# An antibody against a helical face of a Streptomyces protein

The starting design is an antibody Fv lying across helices of an ABC transporter C-terminal domain-containing protein from Streptomyces. All structures here come from models, and every effect on binding is a prediction from scoring their interfaces, with nothing measured.

Target: EERPAAAVSAKDGRAAKKELQKIERRLDKIAGRETTLHQQIADNATDFEKVAKLDAELRELGGERDELEMRWLELAEDA

Starting design: VH: EVQLVESGGSVVQPGRALRLSCAASGITISGDSMYWVRQAPGKGLEWLGYISSAGSYTYYADSVKGRFTISRDNSKNTLYLQMNSLRIEDTAVYYCAKPGGYTIRARFAMDVWGQGTTVTVSS VL: QSVLTQPRSVSGSPGQSVTISCTGTSSDVGRYNFFSWYQQHPGKAPKFMIYDVSKRASGVPDRFSGSKSGNTASLIISGLQAEDEADYYCSSLASPSRYVFGGGTQLTVL

Modelled complex:
């Protein structure tokens, strides 16, 4: 089991750079959505059910952010 | 006005535990990774650890791994450092810090720092 | 011991330029171009100055600049002023799970 294949899939600098840029774009979209959600929570602070729904979306986005940031670090480390 | 304020530092004996808090005001920290850094008297800065924005990942310096735990409560806009089995060499000013900007390269730098809270471990 | 080596002290006269070096002793230095620089006056928290090797933090004068060559990051301070007298720390991301600070450099303005 010579695993240059794993290194080969990560060693394509063009492919890695594209993936890093894709992650960066998604992180930007998440940040924008989080800003909107925080404003909506502030605007609707007494509507318990709406706030709970907005909060759930924030938690989901936070989890996605964590995974994307870690994936970014892994890809950048291989360069 | 953006502020991070650490609290909980005190004088304790070796072997004891302390919990530090880092309260954020003027900003929401739920979207940011957070850091703890300490500085022993007359010494340089020592990175202690990291917690990701949702808390999915935590990492620690070897000097504190297994004794310190970083946690966060995003609903309270607060970061915590639980310090167990304290040693004399843990005596330091403890800072929390957050990254600047939204580019990924800036998110691994420590832009905003608290004023620090002092922990003294002595017998 | 830190994997980032800085000189213990440097000095310069007002109006001159100084360079503070930060040299990695492992292959991890410079991988991410995440070299950052922090200024610390006595009794104060560190102040964020430079990130990503050469980008200035908001409000930092352009007489502070950063660069990197090989395993060495440099903080260049031109037009030295008395207020620049402080300790300076470099940092870098040594792996996805580990940040490191250099040992610090005391800058004296004579």

Numbering runs sequentially along each chain, and binder residues are marked heavy or light. CDR-H2 gathers around target Asp66, with heavy Tyr57 reaching Glu67 and Met70. In CDR-H3, heavy Ile104 and Phe108 lie against a patch including target Leu27, Trp72 and Leu73, while heavy Arg107 pairs with Glu69. The light chain covers the stretch from target Trp72 to Glu77.

## The heavy loops and the Asp66 helix

What does heavy A54G/G100A/F108L/M110L do? It comes out behind the start in the prediction, and the model cannot place it reliably. Heavy Ala54 had rested on target Gly62 and heavy Phe108 on Leu73, while the other two positions had no steady contact. Smaller side chains may loosen that fit, but no change can be singled out.

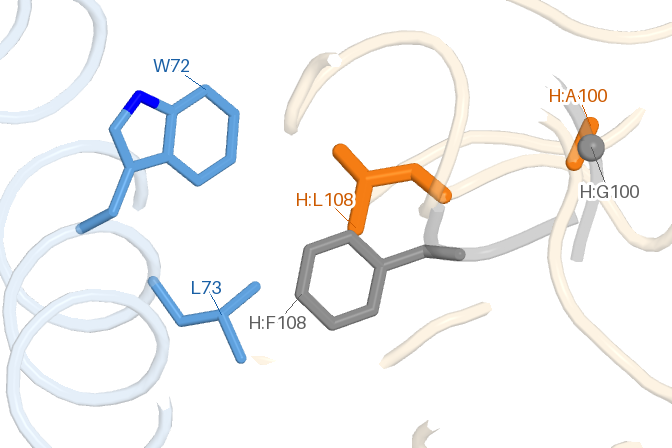
Heavy F108L and G100A near target Trp72 and Leu73, with old side chains gray, new ones orange and the target blue. Each close-up shows one of several predicted models, with close polar atoms joined by dashes; some don't hold up in repeat predictions, and the text doesn't count them.

How does heavy G31R fare? This mutant comes out ahead and becomes the working design. The glycine offered only a backbone hydrogen bond to target Arg65. The arginine lies against Arg65, forms a salt bridge with Glu34, and hydrogen-bonds to Thr35 and the backbone of target Ala31. Reaching this additional polar surface probably explains the gain.

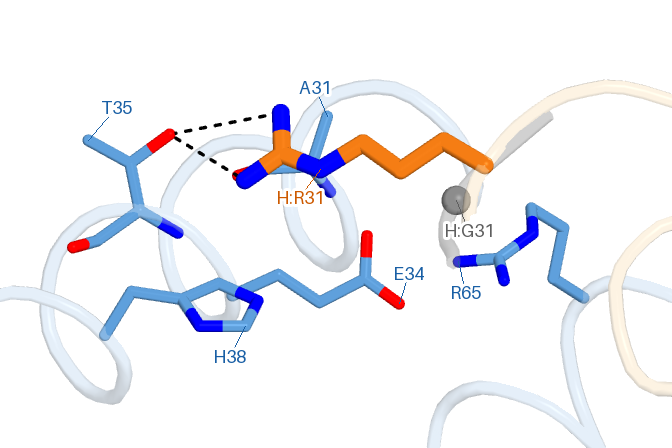
Heavy G31R with target Ala31, Glu34, Thr35 and Arg65.

What about heavy S52R/Y59W/F108L with light A94G? The prediction puts it far behind, with no dependable placement. Heavy Ser52 had hydrogen-bonded to target Asp66, where arginine may be too bulky despite its complementary charge. Heavy Phe108 had covered Trp72 and Leu73, so its replacement is also suspect. The other positions had little or no contact.

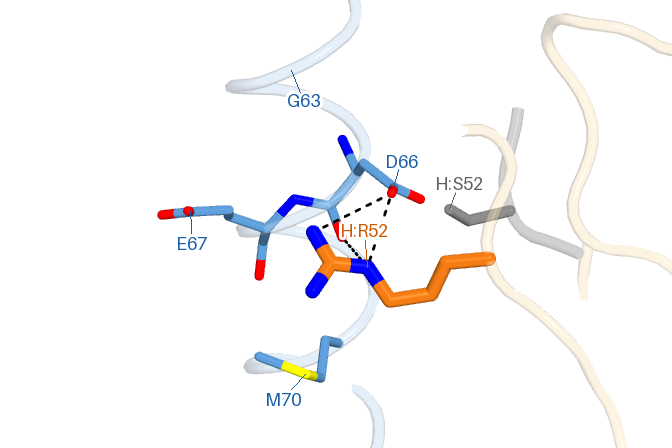
Heavy S52R beside target Asp66, Glu67 and Met70.

And heavy A54R alone? It too falls far behind. The arginine still touches target Gly62 and bonds to Asp66 through its backbone, but the antibody shifts, and heavy Gly55 and Ser56 lose their backbone bonds to Asp66. New polar contacts elsewhere, including a salt bridge to target Glu24, apparently cannot make up for disturbing this loop.

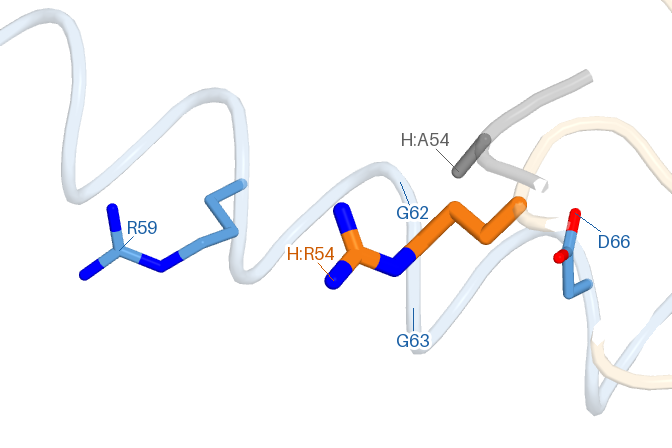
Heavy A54R near target Arg59, Gly62 and Asp66.

## The light chain around Trp72 and Leu73

Where does light P96N land? It comes out behind the working design. The proline sat against target Met70 and Leu73, whereas the asparagine makes only a backbone hydrogen bond to Glu77. That seems a poor exchange for nonpolar cover of two hydrophobic side chains.

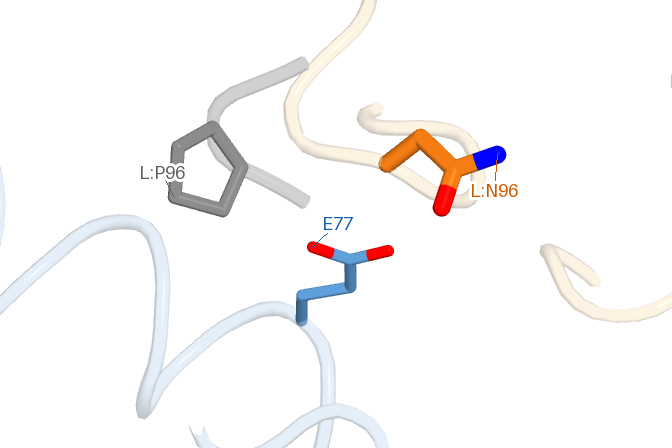
Light P96N by target Glu77, with the old binder overlaid on the new pose.

What happens with light F34Q? This mutant also trails in the prediction. The phenylalanine touched target Trp72, Leu73 and Ala76, and the glutamine keeps only Trp72, although light Tyr32 picks up Ala76 and heavy Arg105 pairs with Glu24. A polar amide may be ill suited to these hydrophobic surroundings.

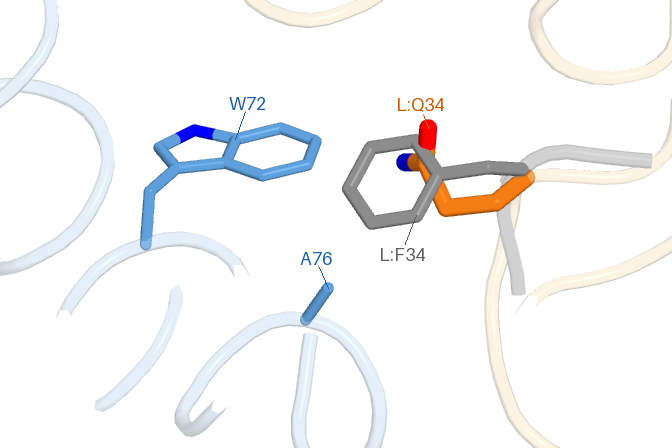
Light F34Q near target Trp72 and Ala76, with the old binder overlaid on the new pose.

## CDR-H2, CDR-H3 and the acidic ridge

How does heavy S56R/M110F compare? It comes out behind. Heavy Arg56 gives up the serine's side-chain hydrogen bond to target Asp66, keeps the backbone bond, and adds contact with Gly63 and a salt bridge to Glu67. Heavy position 110 stays off the target, and the contacts do not explain the setback.

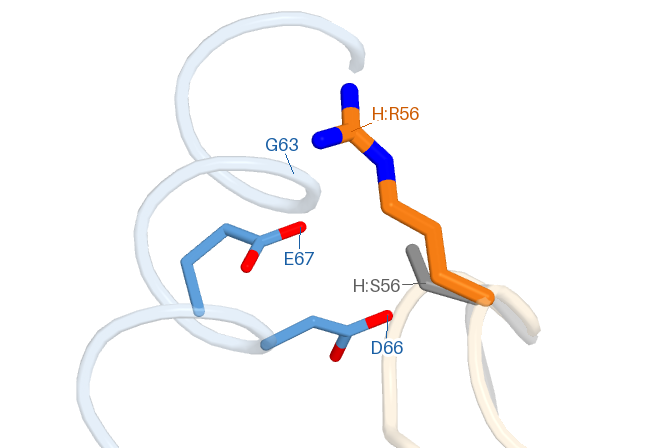
Heavy S56R with target Gly63, Asp66 and Glu67.

What follows from heavy S52N/R107Y with light N33K/S95L? The mutant ends up far behind, its position on the target uncertain. The changes remove heavy Arg107's charge pairing with target Glu69 and alter the serine bonded to Asp66. Either could matter, and both light residues had only grazed the target.

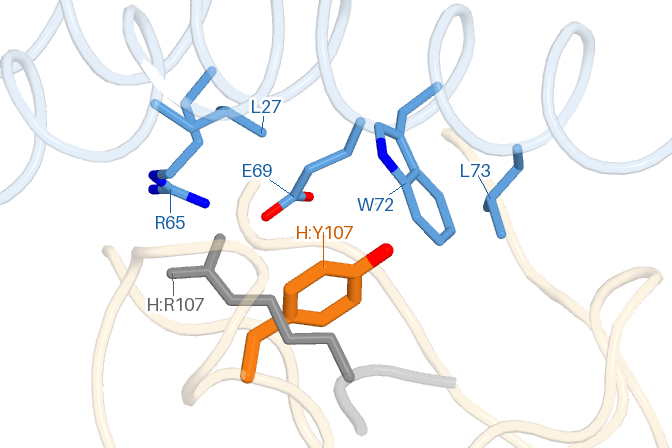
Heavy R107Y among target Arg65, Glu69, Trp72 and Leu73.

What of heavy A54Y/Y57F with light L93Y/S95N? The prediction places it behind. Heavy Phe57 retains the ring's packing but lacks the hydroxyl that bonded to target Glu67, and heavy Tyr54 extends to Arg59. Light Tyr93 still meets target Leu73, but light Asn95 and Pro96 no longer do. These losses plausibly contribute, though their shares are unknown.

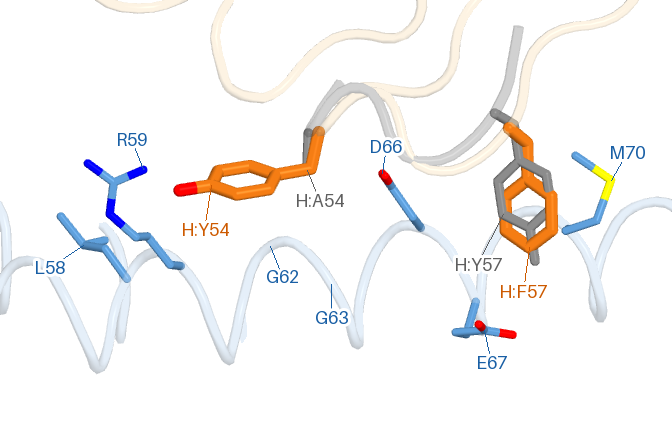
Heavy Y57F and A54Y along target Arg59, Gly62, Asp66, Glu67 and Met70.

How does heavy Y57S/I104Q/R105H with light S95E turn out? It lags far behind, and the model finds no convincing arrangement. Heavy Tyr57 had spanned target Asp66, Glu67 and Met70, and heavy Ile104 and Arg105 had both leaned on Trp72. Much of that packing is probably lost, while light Glu95 may be repelled by target Glu77.

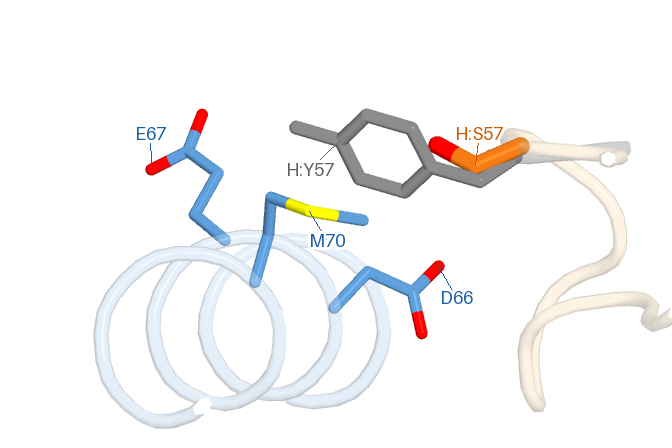
Heavy Y57S with target Asp66, Glu67 and Met70.

What does heavy G55R/I104E bring? This pair comes out far behind. Heavy Arg55 keeps the backbone bond to target Asp66, but heavy Glu104 loses the isoleucine's hold on Glu24, Glu69 and Trp72. The antibody shifts, and heavy Ser52 no longer nestles against Asp66. Repulsion among the glutamates is a likely cause, though the arginine may contribute.

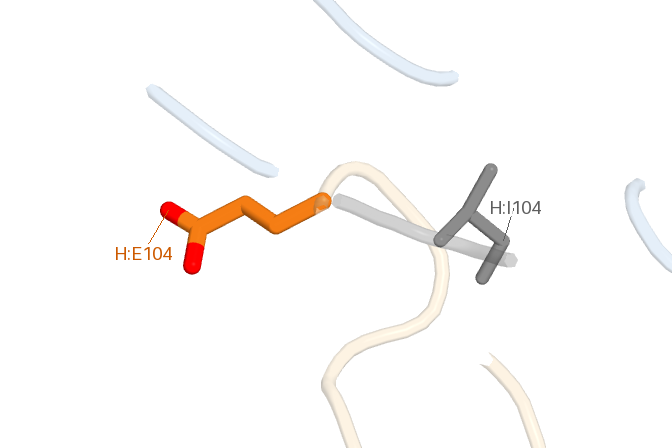
Heavy I104E, with the old binder overlaid on the new pose and no target residue near enough to draw.

And heavy S53P/Y57R? It drops far behind in the prediction, without a trustworthy docking position. Heavy Ser53 had bonded to target Asp66 through both backbone and side chain, and proline has neither an amide hydrogen nor a hydroxyl to donate. The tyrosine ring over target Met70 also disappears, so either change could be responsible.

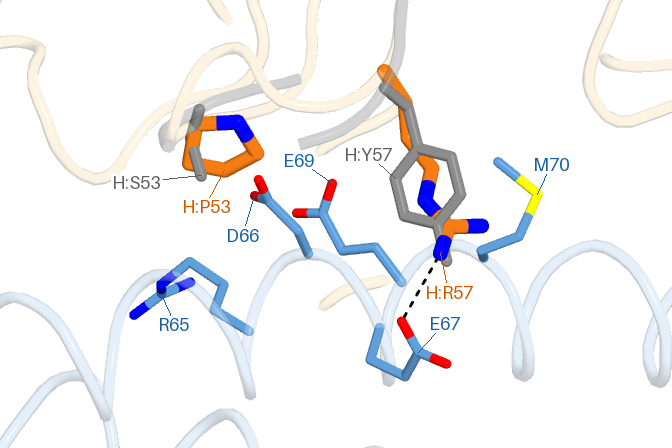
Heavy Y57R and S53P near target Asp66, Glu67 and Met70.

## CDR-H1 and the edges of the interface

What comes of heavy T28H/S56R/T58I/P99G? It comes out ahead, and all four changes enter the working design. Heavy Arg56 again bridges to target Glu67, the other three make no steady contact, and heavy Arg31 eases off Arg65. Since S56R also appeared in a mutant that fell behind, the bridge alone is an unconvincing explanation. Changes in loop shape may matter.

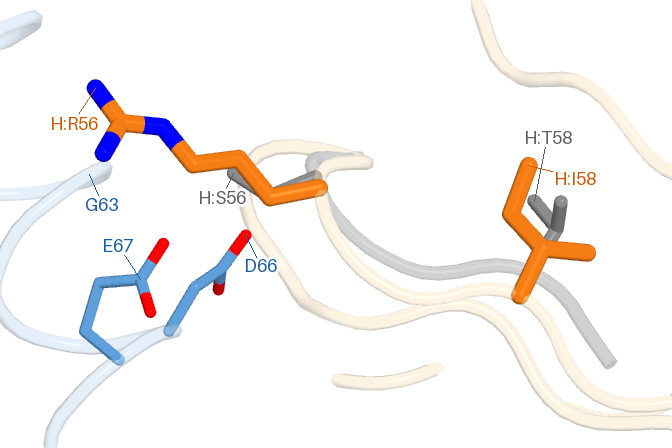
Heavy S56R and T58I near target Gly63, Asp66 and Glu67.

What happens with heavy R56T? It comes out about level, so the arginine stays. Threonine loses the contact with target Gly63 and the bridge to Glu67, but restores a side-chain hydrogen bond to Asp66. The two arrangements appear interchangeable, and both preserve the backbone bond.

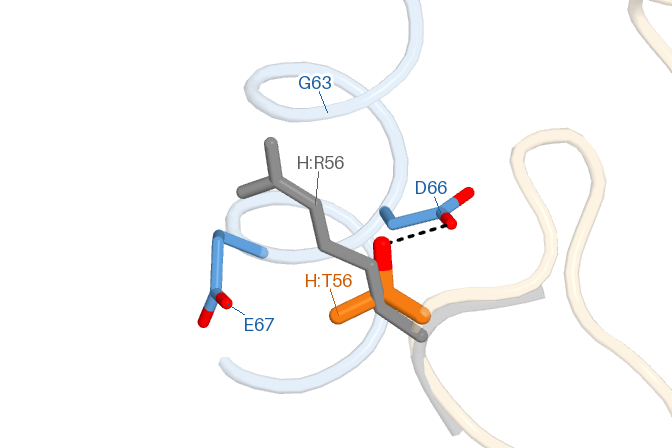
Heavy R56T with target Gly63, Asp66 and Glu67.

And heavy R31S/R56T together? The prediction is again roughly even, and the working design is unchanged. Heavy Thr56 behaves as before, while heavy Ser31 replaces the salt bridge to target Glu34 with a hydrogen bond. Heavy His28 gains contact with target His38, and heavy Tyr50 leaves Met70. In this setting, a neutral polar partner seems enough for Glu34.

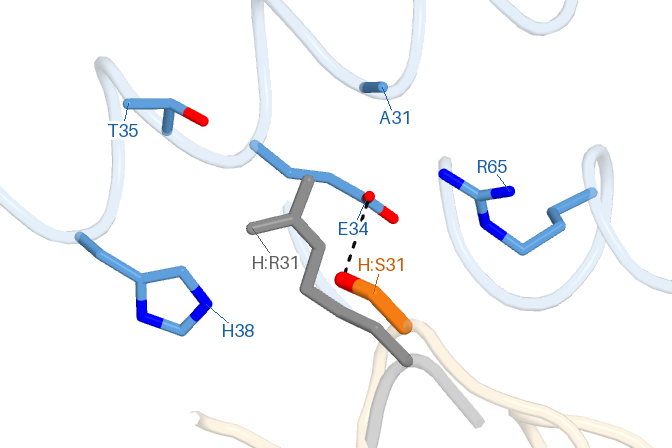
Heavy R31S near target Glu34, Thr35 and His38.

How does heavy D32Y with light F34L do? The mutant moves ahead and becomes the working design. Neither new side chain steadily touches the target, so light position 34 gives up Trp72 and Ala76. Heavy His28 again meets target His38 as heavy Tyr50 leaves Met70. These contacts do not explain the gain. Removing an aspartate may help against an acidic target, and leucine, unlike the earlier glutamine, keeps its site nonpolar.

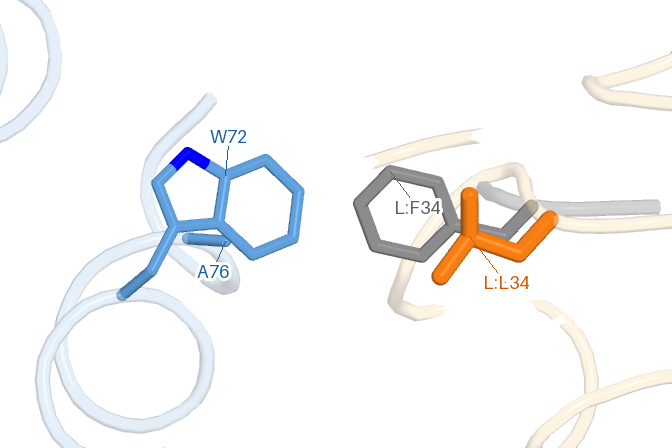
Light F34L near target Trp72 and Ala76.

What does heavy R31L/R107Y do? It comes out far behind, and neither change is kept. Heavy Leu31 touches target Glu34 and His38, and heavy Tyr107 touches Glu69, but both salt bridges vanish. Heavy Ser30 and Ser53 also lose their bonds to target Arg65, although the former gains one to His38, and light Leu93 slips off Leu73. Leaving both glutamates without these polar partners is the probable cost.

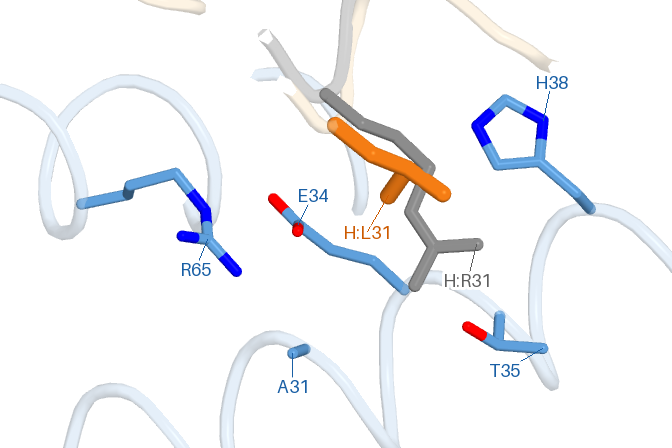
Heavy R31L near target Glu34, Thr35 and His38.

## What the target asks of a binder

The best design carries heavy T28H/G31R/D32Y/S56R/T58I/P99G and light F34L. It comes out far ahead of the start in the prediction, with a confidently modelled interface.

Final design: VH: EVQLVESGGSVVQPGRALRLSCAASGIHISRYSMYWVRQAPGKGLEWLGYISSAGRYIYYADSVKGRFTISRDNSKNTLYLQMNSLRIEDTAVYYCAKGGGYTIRARFAMDVWGQGTTVTVSS VL: QSVLTQPRSVSGSPGQSVTISCTGTSSDVGRYNLFSWYQQHPGKAPKFMIYDVSKRASGVPDRFSGSKSGNTASLIISGLQAEDEADYYCSSLASPSRYVFGGGTQLTVL

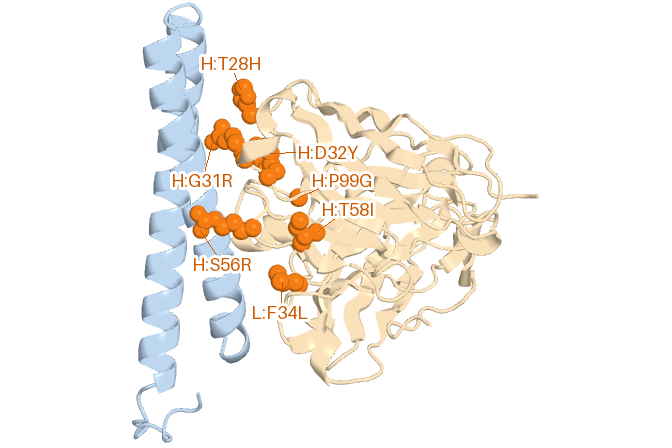
The final complex, with the target pale blue, the binder pale orange and side chains that differ from the start as orange spheres.

The predictions favor a compact CDR-H2 around target Asp66, with serines at heavy 52 and 53, small residues at 54 and 55, and the backbone hydrogen bonds intact. Heavy 56 accepts arginine or threonine. Tyrosine at heavy 57 supplies both a ring for target Met70 and a hydroxyl for Glu67.

They also favor polar partners for the target's glutamates: arginine or serine at heavy 31 for Glu34, and arginine at heavy 107 for Glu69. The patch around target Trp72 and Leu73 suits nonpolar side chains such as heavy Ile104, heavy Phe108 and light Pro96, while light 34 need not be aromatic. Support for heavy 52, 53, 55, 57, 104, 107 and 108 comes only from combined changes, so it is less certain.

The modelled results argue against arginine at heavy 54, polar amides at light 34 and 96, and probably acidic residues facing the target's glutamates. An added salt bridge is not enough to expect tighter binding, especially when the grip on Asp66 is disturbed.